# Minibinder mutations against a Ruminococcus phosphoesterase

Target, a phosphoesterase from Ruminococcus: MRIIAMSDSHGNAYALKKIFERTKDTGDIFVHLGDGQRELDLMRAEYPSLEIHHVAGNCDYGSVSPNFEVIPCGDTKILITHGHIYGINYGRETLRCTAQNFGCKVALFGHTHCRYEGYEDGVYLMNPGSCSCPRDFNKPSYGFVDITPNGIITNIVDLD

Starting minibinder: QSEAERLREEQKRLIKEVLDRYPGDHDARDLVSVVRQIAKYAGENNISVLKLNIKMLKDFMARR

Here is the predicted structure of the unmutated complex.
């Protein structure tokens, strides 16, 4: 099973379109980690057959999306959130603990516009970076998570 | 299960304190919403969840 993760698109529908066009035939679940609801809604209309999840970011005013979601994926669960409520700018411990409490082996977040991959006390943590406006001197990016019988693999990919 | 009861009361107190200190603060209201959702999802007597929620509420106030 492959989860496609994108975040912090901040009005850039073309960035989302590129991600969906590259991954529509190989991805099983598509998640947007916040701060891009308007352009994601355009992608929902264009790709109606895809399983698309969205969590509200701090810039998604009036959103009906939840602040977090737990998604069943194979034999595990994945926590998705934007991260701003968990104090992600000050560390990842609160997010990791939340994932553990829900029995999630993966936690996906955004908000910082900075790529991150880590494994902390049994939880894989990933921020795919911003697909539009990264803040970590990297190119725009997205990520994916492969859940296999042999383990969990995270990857972050340059959009261009 | 007196530990769970004490932690639930502490969580309630901290929720009230956050809302009272930061009226009209959108992040404060979102935090309270998240804390309530986590407690509902994991169960009201889950000690680990209660401790996590208390930490989140305290950290929010400490960072203001």
């Amino acid at each position: 099973m492959r989860i496609i993760a994108m975040s912090d698109s901040h009005g850039n529908a073309y960035a989302l379109k590129k991600i969906f066009e590259r991954t529509k035939d190989t991805g099983d679940i598509f998640v947007h980690l916040g701060d891009g609801q308007r352009e994601l809604d355009l992608m929902r209309a264009e790709y109606p057959s895809l399983e698309i999840h969205h969590v509200a970011g701090n810039c998604d005013y009036g959103s009906v999306s939840p602040n977090f979601e737990v998604i069943p994926c194979g034999d595990t669960k994945i926590l998705i959130t934007h991260g701003h409520i968990y104090g992600i700018n000050y560390g990842r411990e609160t997010l990791r603990c939340t994932a553990q409490n829900f029995g999630c082996k993966v936690a996906l977040f955004g908000h910082t516009h900075c790529r991150y991959e880590g494994y902390e006390d049994g939880v894989y943590l990933m921020n795919p970076g911003s697909c539009s406006c990264p803040r970590d001197f990297n190119k725009p990016s997205y990520g994916f998570v492969d859940i296999t019988p042999n383990g969990i693999i995270t990857n972050i990919v340059d959009l261009d | 299960q007196s530990e769970a009861e004490r932690l639930r009361e502490e969580q309630k107190r901290l929720i009230k304190e956050v809302l009272d200190r930061y009226p009209g603060d959108h992040d404060a209201r979102d935090l309270v919403s998240v804390v309530r959702q986590i407690a509902k999802y994991a169960g009201e007597n889950n000690i680990s969840v209660l401790k996590l929620n208390i930490k989140m509420l305290k950290d929010f106030m400490a960072r203001r």

The structures were computed, and every effect on binding described here came from a calculated interface score rather than a measurement.

## V34→A, K55→E and M56→L

This variant was predicted to bind worse than the starting design, the first baseline. The binder's V34, in helix 2, had rested against target N67 and I85. In helix 3, M56 had met target Y86 and T94, and K55 had grazed target E93 and T94. The variant could not be placed reliably, so its contacts were unknown. Shortened hydrophobic side chains or a negative charge near E93 could have been responsible.

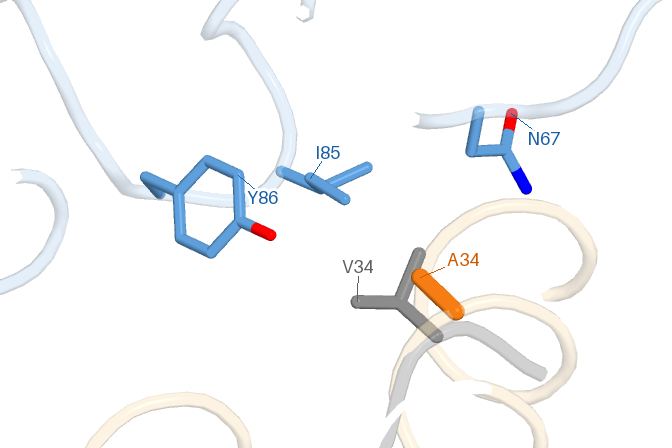
V34→A beside target N67, I85 and Y86, with the old side chain in gray, the new one in orange and target residues in blue. Each close-up shows one of several predicted models, with close polar atoms joined by dashes; the text goes by what most predictions agree on, which may be fewer bonds.

## S48→K

On its own, S48→K was predicted to destabilize the complex. The serine, in binder helix 3, had formed a hydrogen bond with target N101, and no dependable binding geometry emerged with lysine. Lysine can donate hydrogen bonds too, but from the end of a long, flexible chain, so it probably could not reproduce the short link made by the hydroxyl.

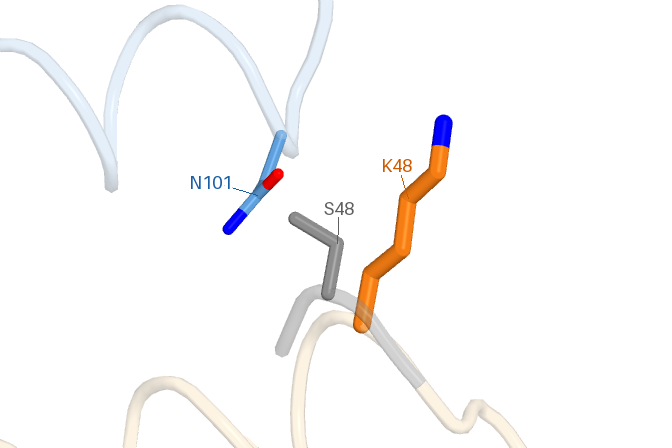
S48→K next to target N101.

## D30→E, L52→D and K55→G

By the score, this combination was far inferior to the baseline, and its placement was uncertain. Binder D30 had touched target I85, while L52 had lain against T94, C97 and T98 on a target helix. Aspartate at 52 would bring a charge into a patch previously covered by a nonpolar side chain, and glycine at 55 could loosen helix 3. Either could have contributed.

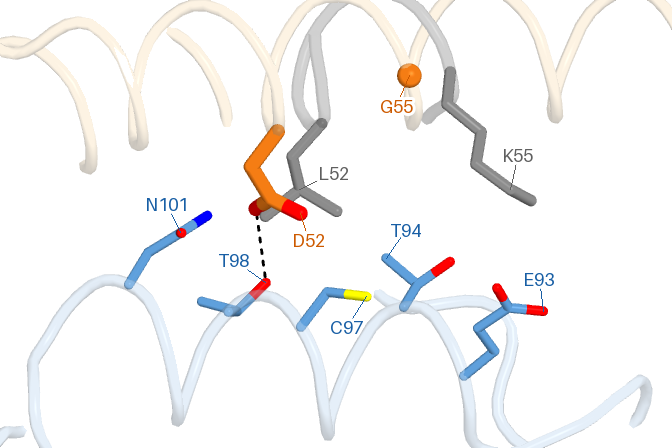
L52→D and K55→G with target E93, T94, C97, T98 and N101.

## L31→F, I38→P and Y41→E

These helix 2 mutations were predicted to destabilize the complex severely. L31 had contacted target I85, I38 had met target F68 and F102, and Y41 had covered target V70 and F102. The model gave no trustworthy arrangement for the variant. Proline interrupts a helix's backbone hydrogen bonding, and glutamate is a poor partner for a hydrophobic surface, so there was more than one plausible cause.

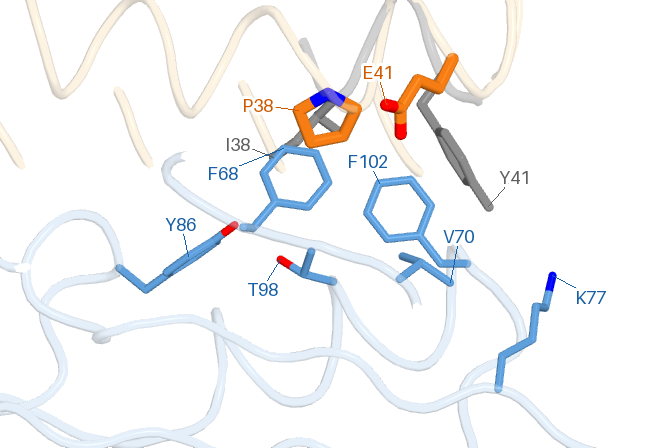
I38→P and Y41→E, overlaid on the baseline's pose, near target F68, V70, Y86 and F102.

## Q37→H, M56→Y and R63→K

Much worse binding was predicted for this variant, whose position on the target remained unresolved. In the baseline, binder Q37 had leaned on target F68, M56 on target Y86 and T94, and R63 on target Y90. A rigid tyrosine may not have fitted where methionine could bend, and lysine lacks the flat guanidinium group that lets arginine lie against an aromatic ring.

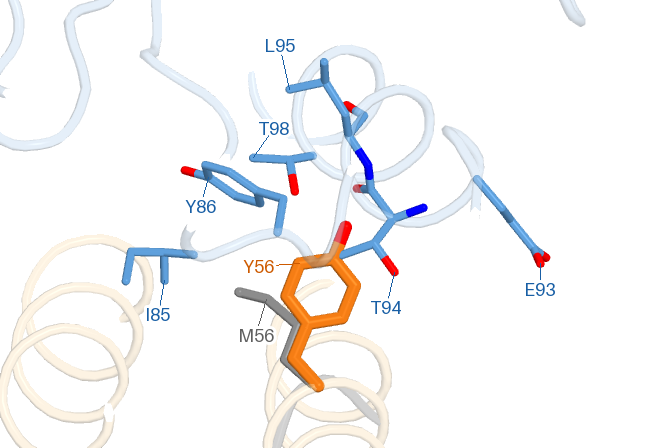
M56→Y, superimposed on the baseline's pose, among target I85, Y86, E93, T94 and T98.

## A39→M

A39→M left predicted binding about the same. Neither alanine nor methionine at this helix 2 position kept a lasting contact with the target, which suggested that the added hydrophobic bulk had nothing there to cover. The mutation was not retained, and the starting design remained the baseline.

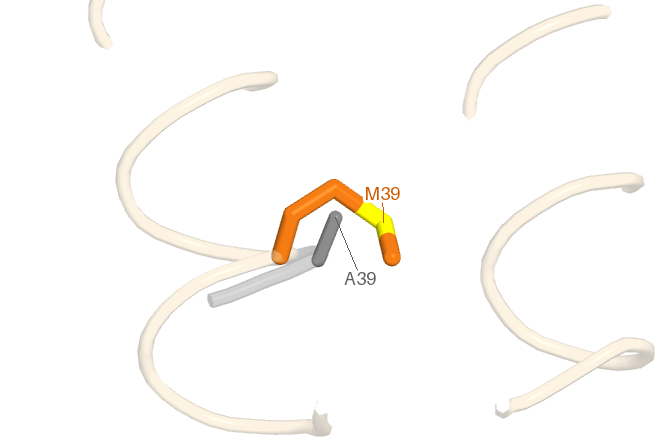
A39→M, with no target residue near enough to be shown.

## S48→K, K58→R and R63→Q

This helix 3 variant was far inferior by the score and had no well-defined binding mode. It replaced the serine that had bonded to target N101 and the arginine that had rested on target Y90, whereas binder K58 had made no persistent contact. Since S48→K alone had cost less, the other mutations apparently added to the penalty, perhaps because glutamine covered Y90 less well.

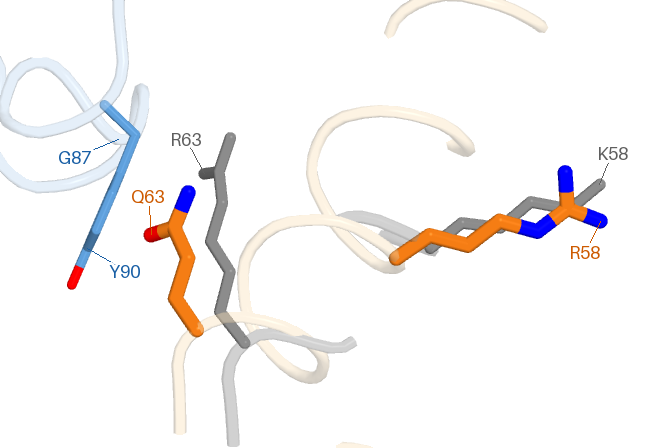
R63→Q and K58→R, shown with target G87 and Y90.

## I38→L, S48→Q and L52→F

Together, these mutations were predicted to bind worse than the baseline. Binder I38 had sat against target F68 and F102, S48 had bonded to target N101, and L52 had covered target T94, C97 and T98. No reliable complex was obtained. Each replacement kept the broad polar or hydrophobic character of its position, so size and shape may have mattered as well.

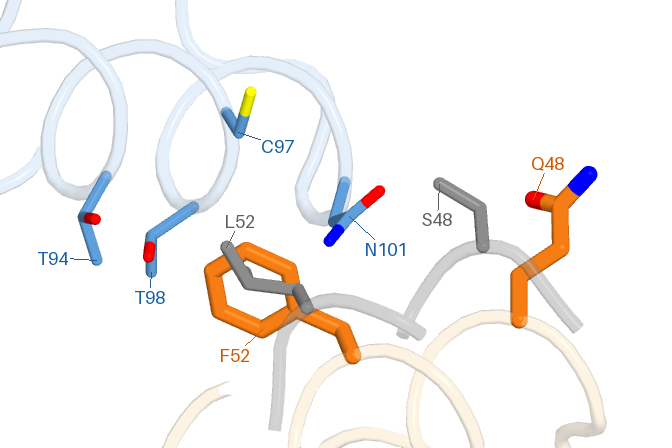
L52→F and S48→Q facing target T94, C97, T98 and N101.

## L31→F, S33→T and K55→R

The score rated this variant inferior, and its contacts could not be established. Binder L31 had touched target I85, while S33 had only brushed target N67 and K55 had skimmed target E93 and T94. Phenylalanine might have been too bulky at 31, but the old contacts offered no clear explanation.

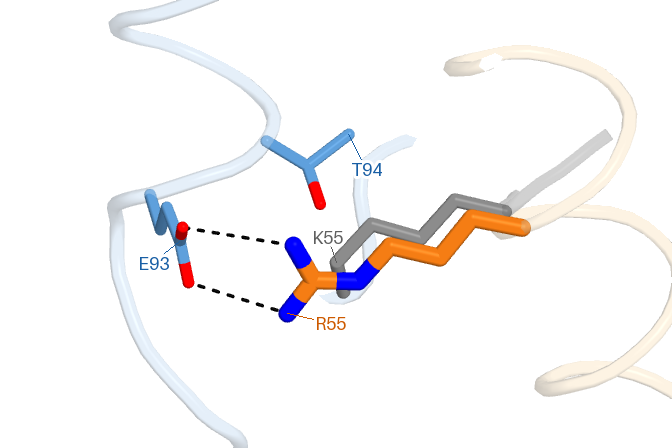
K55→R near target E93 and T94.

## Y41→M, V49→S and R63→I

The complex was predicted to be destabilized by this set, and the binder's orientation was left in doubt. Y41 had contacted target V70 and F102, V49 target N101, and R63 target Y90. The mutations at 41 and 63 each removed a flat group from beside a target aromatic ring. That was a possible cause, though it could not be separated from the effect of serine at 49.

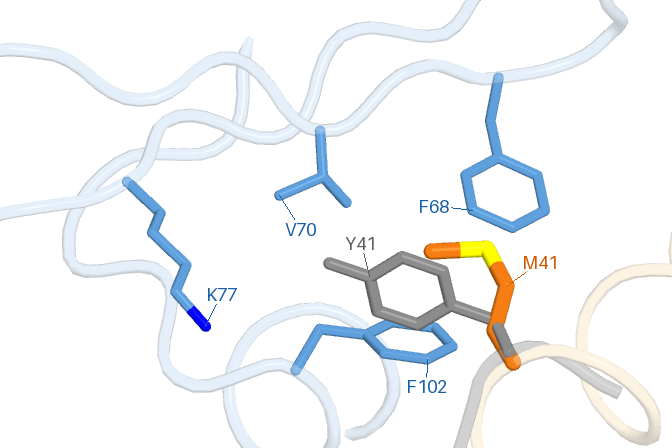
Y41→M with target F68, V70, K77 and F102.

## V34→A

Tested alone, V34→A was predicted to bind worse. The binder's valine had reached N67 and I85 in the target's loops, and with alanine the model found no convincing placement. Removing two methyl groups probably left that surface poorly covered. This mutation could therefore have accounted for the decline in the first variant, which also carried it.

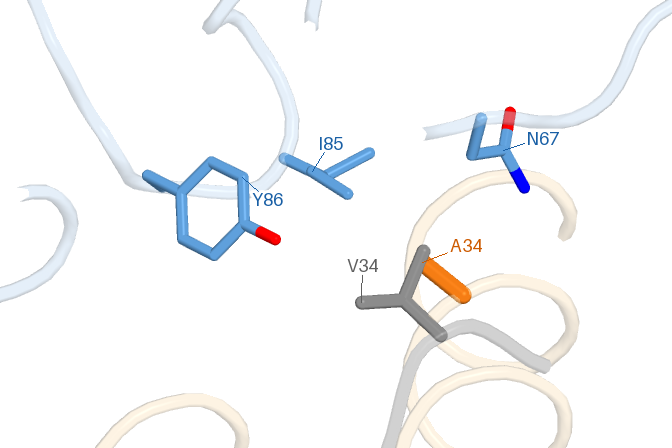
V34→A alongside target N67, I85 and Y86.

## D27→A, V34→I and K55→E

This variant was predicted to bind much worse, with no dependable structure for the complex. Binder D27 had lightly touched target H84 and I85, V34 had met target N67 and I85, and K55 had lain at the edge of target E93 and T94. Isoleucine may have overfilled the valine's space, or glutamate may have been repelled by E93. Neither idea was tested in isolation.

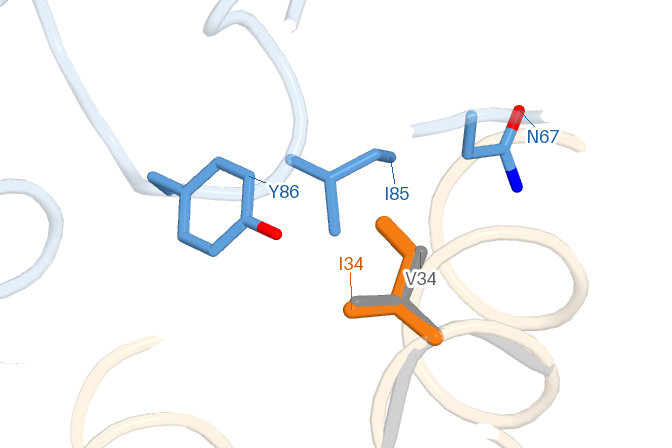
V34→I, laid over the baseline's pose, with target N67, I85 and Y86.

## V34→K, Q37→E and A42→V

A large destabilization was predicted for these helix 2 mutations, and the variant's contacts were indeterminate. V34 had nestled against target N67 and I85, Q37 had contacted target F68, and A42 had just reached target F102. Introducing charges beside I85 and F68 would likely make those hydrophobic residues costlier to bury. Valine also favors a helix less than alanine does.

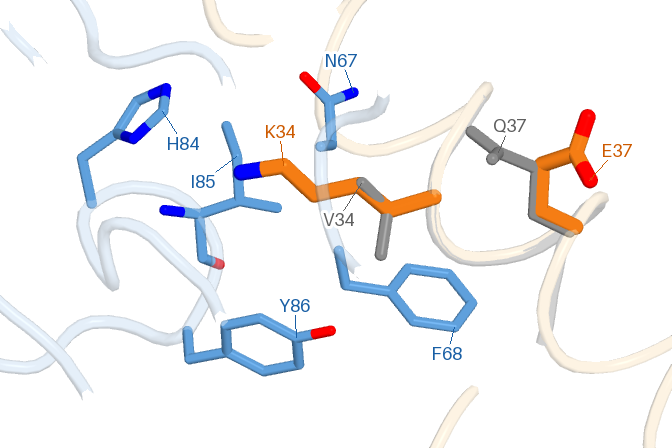
V34→K and Q37→E, overlaid on the baseline's pose, near target N67, F68, H84, I85 and Y86.

## L31→E, Q37→F and Y41→I

The variant proved far inferior by the score and could not be positioned with confidence. Binder L31 had met target I85, Q37 target F68, and Y41 target V70 and F102. Glutamate would be a poor match for I85, and isoleucine lacks tyrosine's reach and ring. If phenylalanine gained anything beside F68, it was not enough to compensate.

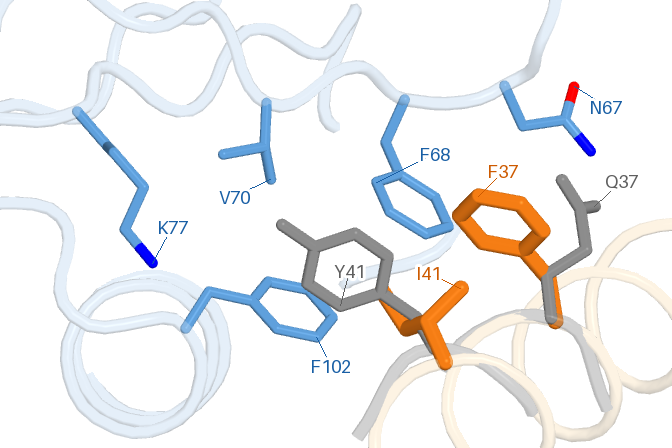
Q37→F and Y41→I, placed on the baseline's pose, with target N67, F68, V70, K77 and F102.

## D20→E

Worse binding was predicted for D20→E, and the variant's placement was unreliable. The aspartate, in binder helix 1, had made no sustained contact with the target, and glutamate kept the same charge. The contacts did not explain this result.

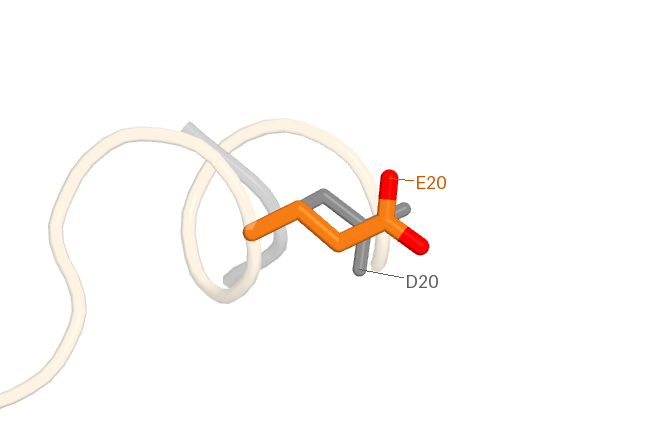
D20→E, with no target residue close enough to appear.

## I38→A, L57→M and D59→E

This variant was predicted to bind far better and became the new baseline. Binder I38 had contacted target F68 and F102, whereas A38 touched only F102. Meanwhile, binder V34 gained a contact with F68, and binder L31 lost its contact with target I85. In helix 3, residue 57 stayed clear of the target before and after, and E59 grazed target T94 where D59 had made no steady contact.

The smaller side chain at 38 may have let helix 2 settle differently against the target's aromatic rings. The gain could only be credited to the three mutations together, and all were carried forward.

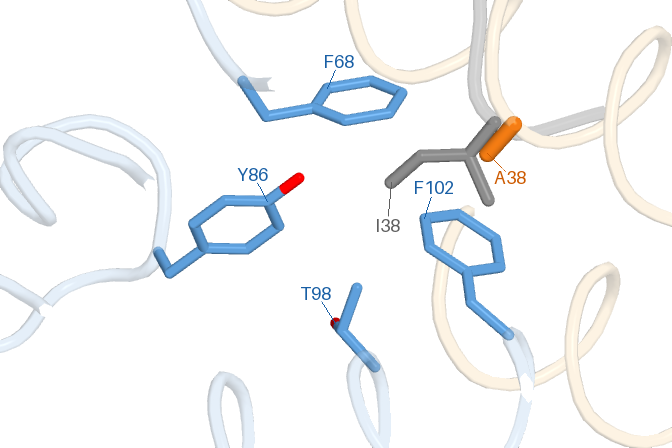
I38→A with target F68, Y86, T98 and F102.

## V49→A

Added to the new baseline, V49→A was predicted to stabilize the complex greatly, and it was kept. Alanine in helix 3 preserved valine's contact with target N101. In helix 2, binder A42 now reached N101 too, and L31 regained target I85. Trimming the branched side chain probably allowed a closer fit around N101, and alanine also suits a helix better. The earlier V49→S had come with other mutations on a different baseline, so it had not tested small size alone.

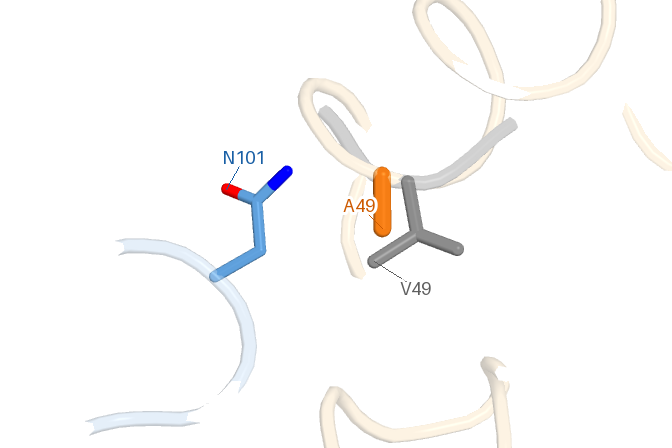
V49→A beside target N101.

## Y41→R

Against the baseline carrying all four retained mutations, Y41→R was far inferior by the score and was dropped. Binder Y41 had by then spanned target F68, V70 and F102, while arginine kept V70 and F102 but missed F68. Elsewhere, binder L31 lost target I85 and binder A42 lost target N101, although binder M56 picked up I85. The aromatic ring probably filled this hydrophobic patch better than a flexible, charged chain, consistent with the declines in variants carrying glutamate, methionine or isoleucine here.

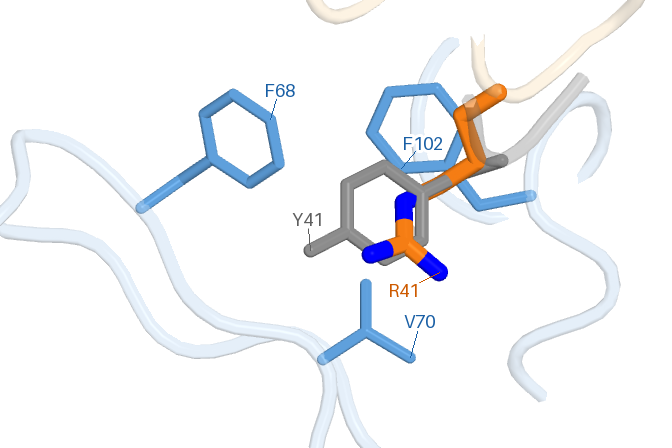
Y41→R with target F68, V70 and F102.

## The final design

The best design combined I38→A, V49→A, L57→M and D59→E. It was predicted to bind far better than the starting design, and its interface was modelled with confidence.

Final sequence: QSEAERLREEQKRLIKEVLDRYPGDHDARDLVSVVRQAAKYAGENNISALKLNIKMMKEFMARR

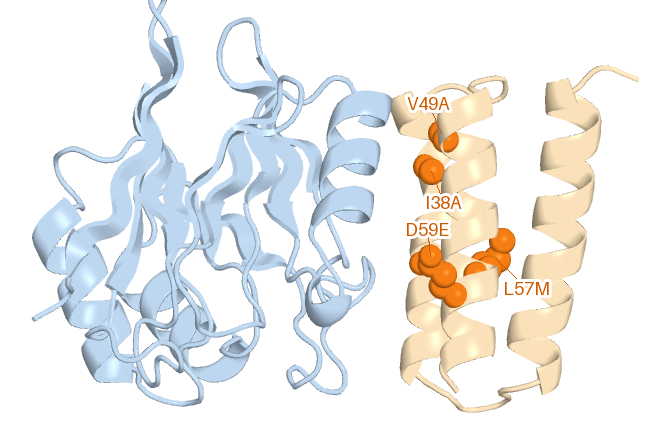
The final complex, with the target in pale blue, the binder in pale orange and side chains that differ from the start as orange spheres.

## What the predictions favor against this target

Binder helices 2 and 3 carried the interface. On helix 2, the predictions favored aromatic Y41 across target F68, V70 and F102, and compact, hydrophobic V34 against target N67, F68, I85 and Y86. On helix 3, they favored the short hydroxyl of S48 for bonding to target N101, with a small alanine next to it at 49. Single mutations supported each of these preferences.

The remaining support was less direct. Alanines at binder positions 38 and 42 lay against target F102, while D30, L31 and Q37 met target N67, I85 and F68, respectively. Nonpolar L52 covered target T94, C97 and T98, flexible M56 reached target Y86 and T94, and the long side chain of R63 rested on target Y90.

The predictions argued against shrinking binder V34, putting lysine at 48 or trading the ring at 41 for arginine. Combined variants also cautioned against charges at 31, 34 and 52, and against proline or glycine within the contacting helices. Overall, the favored binder kept its hydrophobic anchors and presented small side chains around target N101 and F102.